Designing a minibinder for a MarR family regulator

The target was a DNA-binding transcriptional regulator of the MarR family, from Actinomycetes.

Target sequence: MARSHGDRIQRAFQVALVNAVLGNDRIAREAGLMVTDTQALHLLMLRDDIRNAKRLSDVTGISTSTVSRIVDRLERAGYLRRVPDPDDRRSARLELDMTKVQPLVDRYAEYVSHLEKVNAGYTDDQLDLIAGYLEKTNNLF

Starting binder sequence: SQYEMLALAAYAALHRLNQADADDDDVSPETKRRLIDKEIELKRVIHRNFGDDDDLIERFLRRR

The predicted pose of the binder on its target:
């Protein structure tokens, strides 16, 4: 049975999601971390509103006890420190050591550079169309 | 966790794709092998990060 364009797109999207999961695990494993450890680091890097264990738990859906273990591992490995939070004495503020984190950032940048090479094979109009399509699908997930 | 559910959903989607591909002559043998290998690797990723419990994956695949 011949595959429609919609079927080809759906198949490609499913494989891309699988590849993202596999790639994230590869990067985590190379750093001696679990995927959830790298997820926590990523959120702390990108979100100014996430600076303690409770917010990590709320955003990720990971239990507070599991988040505490993640933070413990990251602190022991030197990726972050717990410091007193002057605005909430019941919680510690988490501060990243960006020098320690930078190798992980570099590893993710390698994946982005591969995408740039693929994009070089397309015109600006084609890339705009593709981007517009993907942006519309963001509301589905 | 949200990432655990994402990984399980990705596994379920690939599992179903590989089942459909098994009898599809339009999919090359090389492509079939590559995607089956990814399914195997993804199962190992789930076990490594979320627990070594084949029942977790099976329960997820059976959900309505």

Nothing was measured in a laboratory: every structure and every outcome below is a computed prediction.

1. The first design combined E41L and L42T in the binder's second helix, and the modelled interaction got weaker. Leu41 kept the contact that Glu41 had made with target Leu22 but, being uncharged, lost the salt bridge to target Arg26. Leu42 had rested against the target's nonpolar Val18, Val21 and Leu22, whereas the smaller, more polar Thr42 only grazed Val18 and Leu22. Either change could have caused the loss, and the starting binder remained the incumbent.

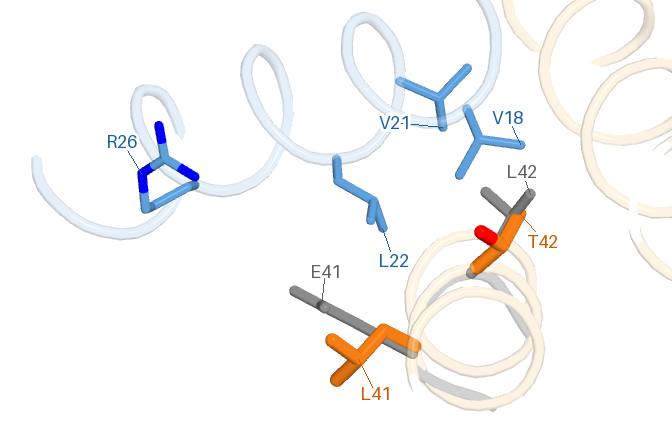
E41L and L42T are shown with target Val18, Val21, Leu22 and Arg26, with old side chains in gray, new ones in orange and target residues in blue. These views use one predicted model apiece and draw its polar contacts as dashes; a bond that most other predictions lack is treated as absent in the text.

2. L42A, made alone, was predicted to weaken binding. The binder could no longer be placed reliably on the target, so its new contacts were unknown. Alanine's single methyl group was probably too small to cover target Val18, Val21 and Leu22 as leucine had.

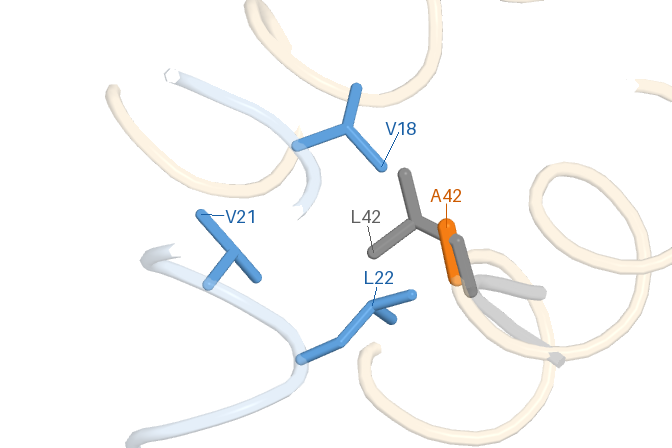
L42A is shown with target Val18, Val21 and Leu22.

3. Pairing D21E in the first helix with R48L in the second brought a large predicted loss. Binder Asp21 had formed salt bridges with target Arg3 and Arg11, while binder Arg48 had formed one with target Asp25 and lain against target Arg29 despite their like charges. The new complex was too uncertain to read. Glutamate preserved a charge and leucine removed one, but this design could not separate their effects.

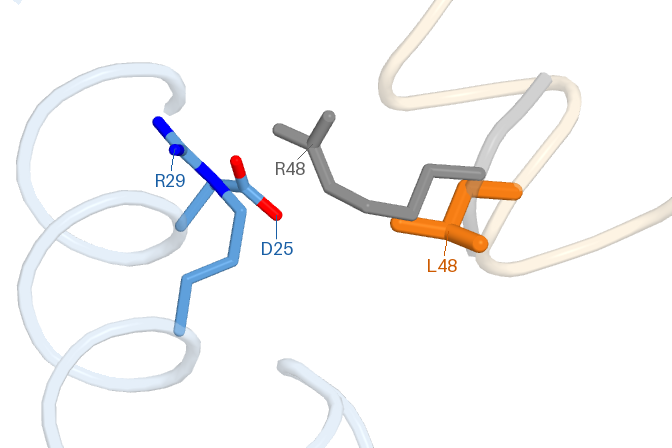
R48L is shown with target Asp25 and Arg29.

4. With Q2I, at the start of the first helix, predicted affinity decreased. Binder Gln2 had only brushed target Thr60, and Ile2 made similarly faint contact with target Gln39 and Thr60. These marginal contacts did not explain the loss.

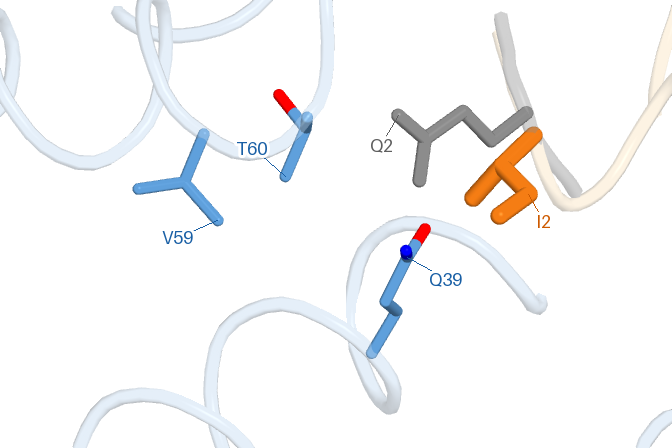
Q2I is shown with target Gln39, Val59 and Thr60.

5. Y3L, one position further along, was predicted to strengthen binding. Binder Tyr3 had hydrogen-bonded to target Asn24 and leaned on target Val35. Leu3 gave up the hydrogen bond but fitted against target Val35, Thr36 and Gln39, and binder Phe50 also came into contact with Val35. The more compact side chain seemed to allow closer packing here, worth more than the polar contact. This design became the incumbent.

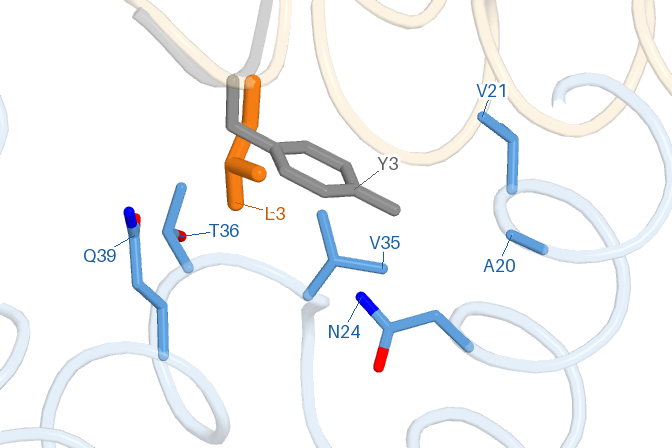
Y3L is shown with target Asn24, Val35, Thr36, Gln39 and nearby residues.

6. A13Y and L14F went into the middle of the first helix together, and the modelled interaction got much weaker. Binder Ala13 had sat against target Gln14, and binder Leu14 against target Val18. With both aromatic rings present, no dependable binding arrangement emerged. Crowding was a plausible cause, though it could not be assigned to either ring.

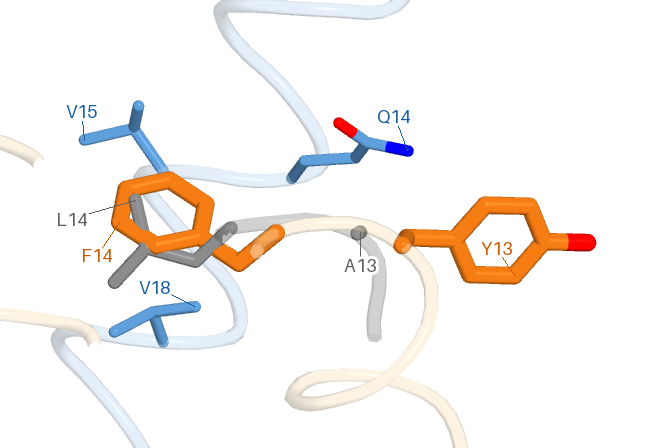
A13Y and L14F are shown with target Gln14, Val15 and Val18.

7. A13I left predicted affinity essentially unchanged. Like alanine, binder Ile13 lay against target Gln14, while binder Leu17 lost its contact with target Arg11. The position evidently had room for a branched side chain, but the added nonpolar bulk brought no net benefit, and the incumbent kept Ala13.

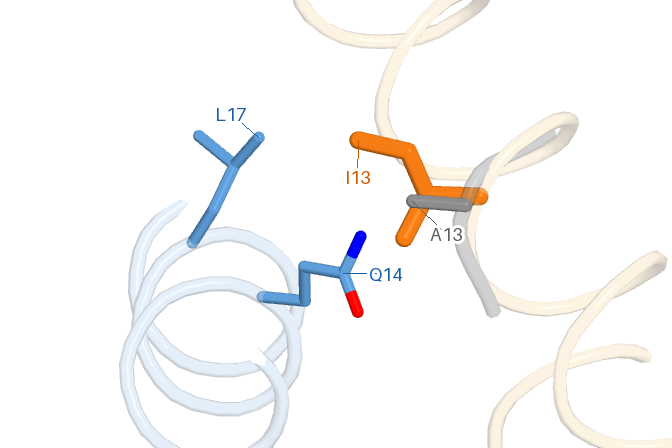
A13I is shown with target Gln14 and Leu17.

8. L42W, in the second helix, was predicted to weaken binding greatly. Leucine's fit against target Val18, Val21 and Leu22 gave way to a complex that could not be modelled with confidence. Tryptophan is also hydrophobic, but its rigid double ring may have been too large. Together with L42A, this suggested that the site needed a side chain of intermediate size.

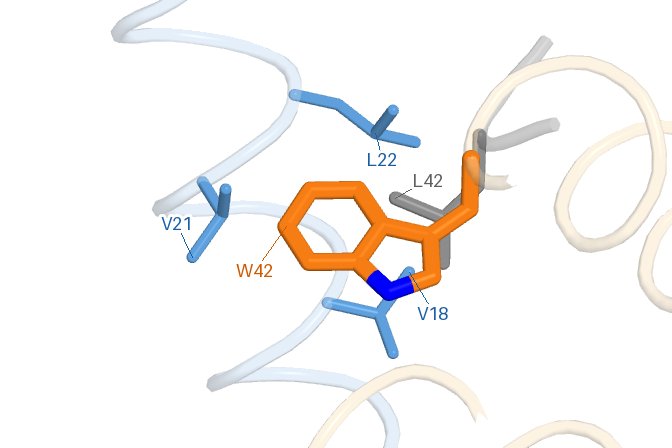
L42W is shown with target Val18, Val21 and Leu22.

9. Predicted affinity decreased sharply when K38R and V45N were combined in the second helix. Binder Arg38 reproduced lysine's contacts, lying on target Val18 and Leu22 and hydrogen-bonding to target Asn19, and binder Asn45 met target Asp25 as valine had. The contacts therefore left the loss unexplained. Arginine has a bulkier tip than lysine, and asparagine is polar and relatively unfavorable in helices, but neither change was tried alone.

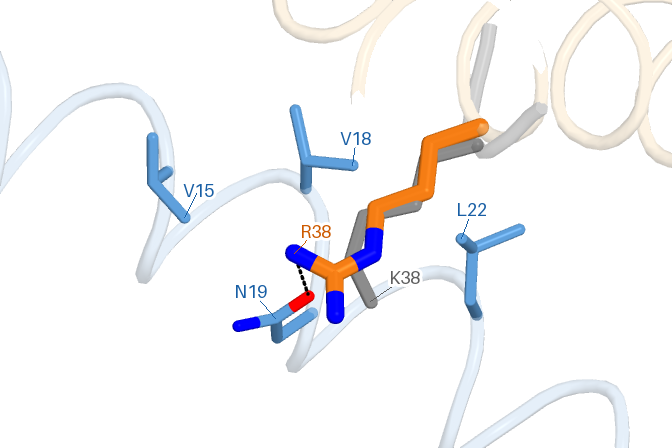
K38R is shown with target Val15, Val18, Asn19 and Leu22.

10. L6M, in the first helix, made no appreciable difference to the modelled interaction. Binder Leu6 and Met6 both rested on target Leu17. The two side chains are nonpolar and similar in size, so they probably served that contact equally well. The incumbent retained leucine.

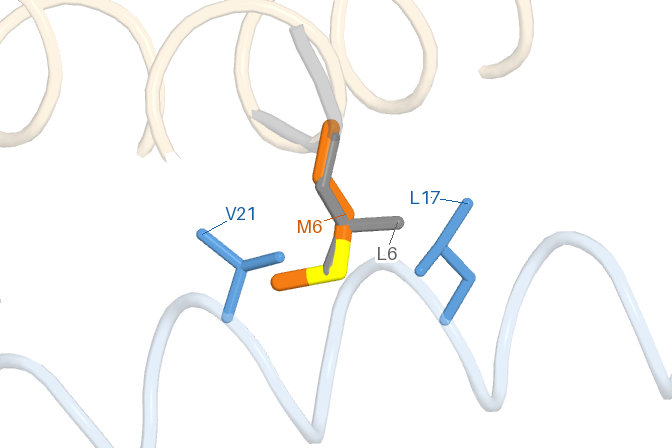
L6M is shown with target Leu17 and Val21.

11. Two changes in the second helix, L42F and R48E, produced a large predicted loss. In the incumbent, binder Leu42 covered target Val18, Val21 and Leu22, while binder Arg48 paired with target Asp25, lay along target Arg29 and hydrogen-bonded to the backbone of target Leu33. The new design had no trustworthy placement. Phenylalanine may have crowded the nonpolar patch, and glutamate may have been repelled by Asp25; either or both could have mattered.

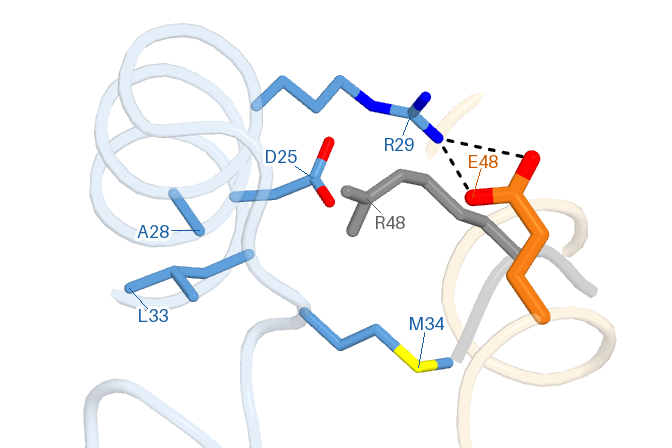
R48E is shown with target Asp25, Arg29, Leu33 and nearby residues.

12. For A13E, in the first helix, the prediction was neither a gain nor a loss. Binder Glu13 hydrogen-bonded to target Gln14, which alanine had simply rested against, but binder Asp21 lost its salt bridge to target Arg3. With isoleucine also tolerated, position 13 appeared to accept quite different chemistries without rewarding them. The incumbent stood.

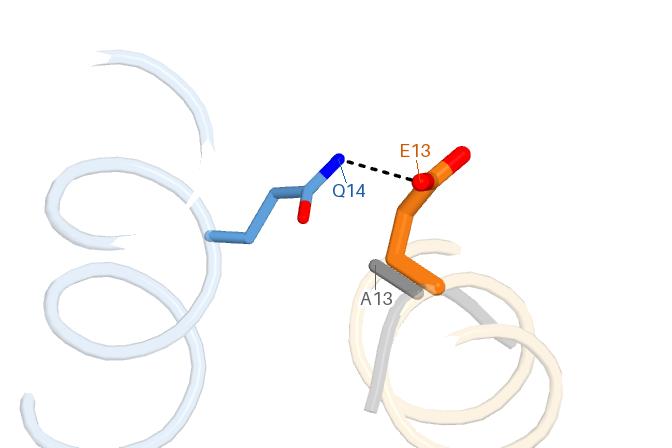
A13E is shown with target Gln14.

13. D21E, this time alone, left predicted binding about the same and was not kept. Binder Glu21, in the first helix, preserved aspartate's salt bridge to target Arg11 but not the one to target Arg3, which thus seemed dispensable. The result pointed to R48L as the likelier cause of the loss in design 3, although that design had been built before Y3L.

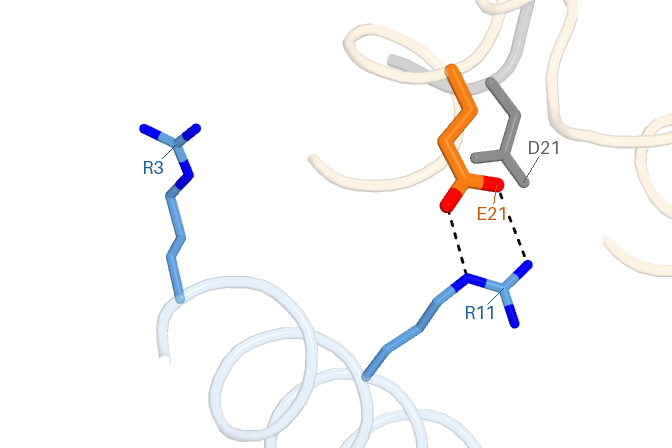
D21E is shown with target Arg3 and Arg11.

14. With L14A, in the first helix, the modelled interaction got stronger. Binder Leu14 had pressed on target Val18, which Ala14 scarcely reached. Elsewhere, binder Ala10 gained contact with target Val21 and binder Glu41 formed a salt bridge with target Arg29, while binder Leu6 eased away from target Leu17. Removing bulk may have let the helices settle more favorably on the target. This design became the incumbent, carrying Y3L and L14A.

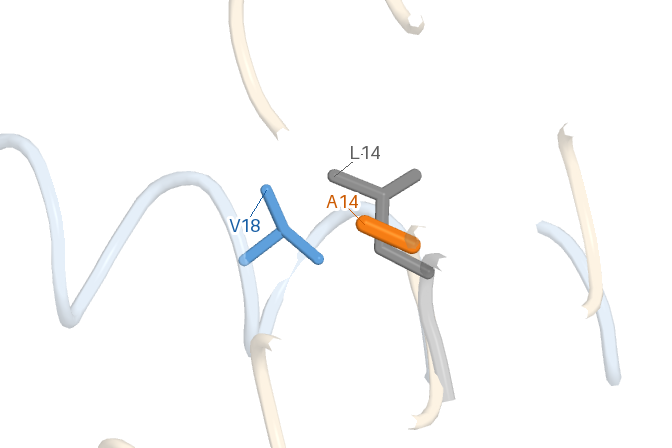
L14A is shown with target Val18.

15. I36R in the second helix and D53A in the third together gave a predicted gain. Neither binder position made persistent contact with the target before or after, and the salt bridge between binder Glu41 and target Arg29 disappeared, so the contacts offered no explanation. Both changes made the binder's net charge more positive and might have affected its own fold, but neither could be credited individually. Both passed into the new incumbent.

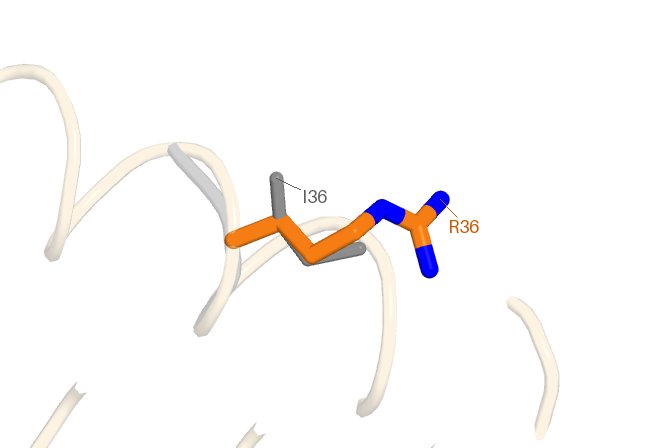
I36R is shown, with no target residue near enough to be drawn.

16. L6I and A14Q, both in the first helix, were predicted to weaken binding. Binder Ile6, like leucine in the incumbent, only skimmed target Leu17 and Val21. Binder Gln14 reached target Val18 more fully than alanine had, while binder Lys38 lost its contact with that valine. This fitted a preference for a small residue at position 14, though a contribution from Ile6 could not be excluded.

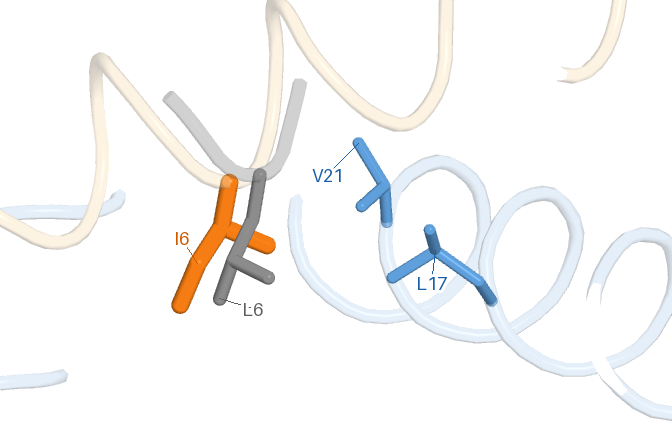
L6I is shown with target Leu17 and Val21.

The best design overall was design 15, carrying Y3L, L14A, I36R and D53A. Its modelled interaction was much stronger than that of the starting binder, and its interface was predicted with confidence.

Final binder sequence: SQLEMLALAAYAAAHRLNQADADDDDVSPETKRRLRDKEIELKRVIHRNFGDADDLIERFLRRR

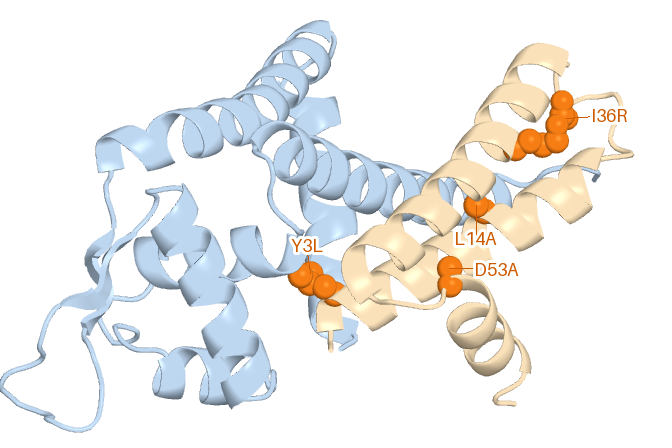
The whole final complex is shown with the target in pale blue, the binder in pale orange and the side chains that differ from the start as orange spheres.

The predictions favored a binder that covered two nonpolar areas of the target with well-sized side chains. At the first, binder Leu42 lay on target Val18, Val21 and Leu22, and binder Ala10 on target Leu17, Val18 and Val21. Leucine was the best residue tried at position 42, and alanine the best at position 14, beside target Val18. At the second area, around target Val35, leucine was favored over tyrosine at binder position 3, with binder Asn49 and Phe50 alongside.

Polar contacts flanked this packing. An acidic residue at binder position 21, aspartate or glutamate, paired with target Arg11. Binder Lys38 hydrogen-bonded to target Asn19, and binder Arg48, Asn49 and Val45 met target Asp25 through a salt bridge, a hydrogen bond and packing, respectively. Position 13 tolerated alanine, isoleucine or glutamate, and the Arg36 and Ala53 pair was favored for reasons the contacts did not reveal.

The predictions argued against shrinking or enlarging binder Leu42 and against isoleucine at position 2. On the less direct evidence of paired changes, they also disfavored removing the positive charge at position 48, placing aromatic rings at both 13 and 14, and combining Arg38 with Asn45. Throughout, fit appeared to matter more than adding a contact or a larger hydrophobic group.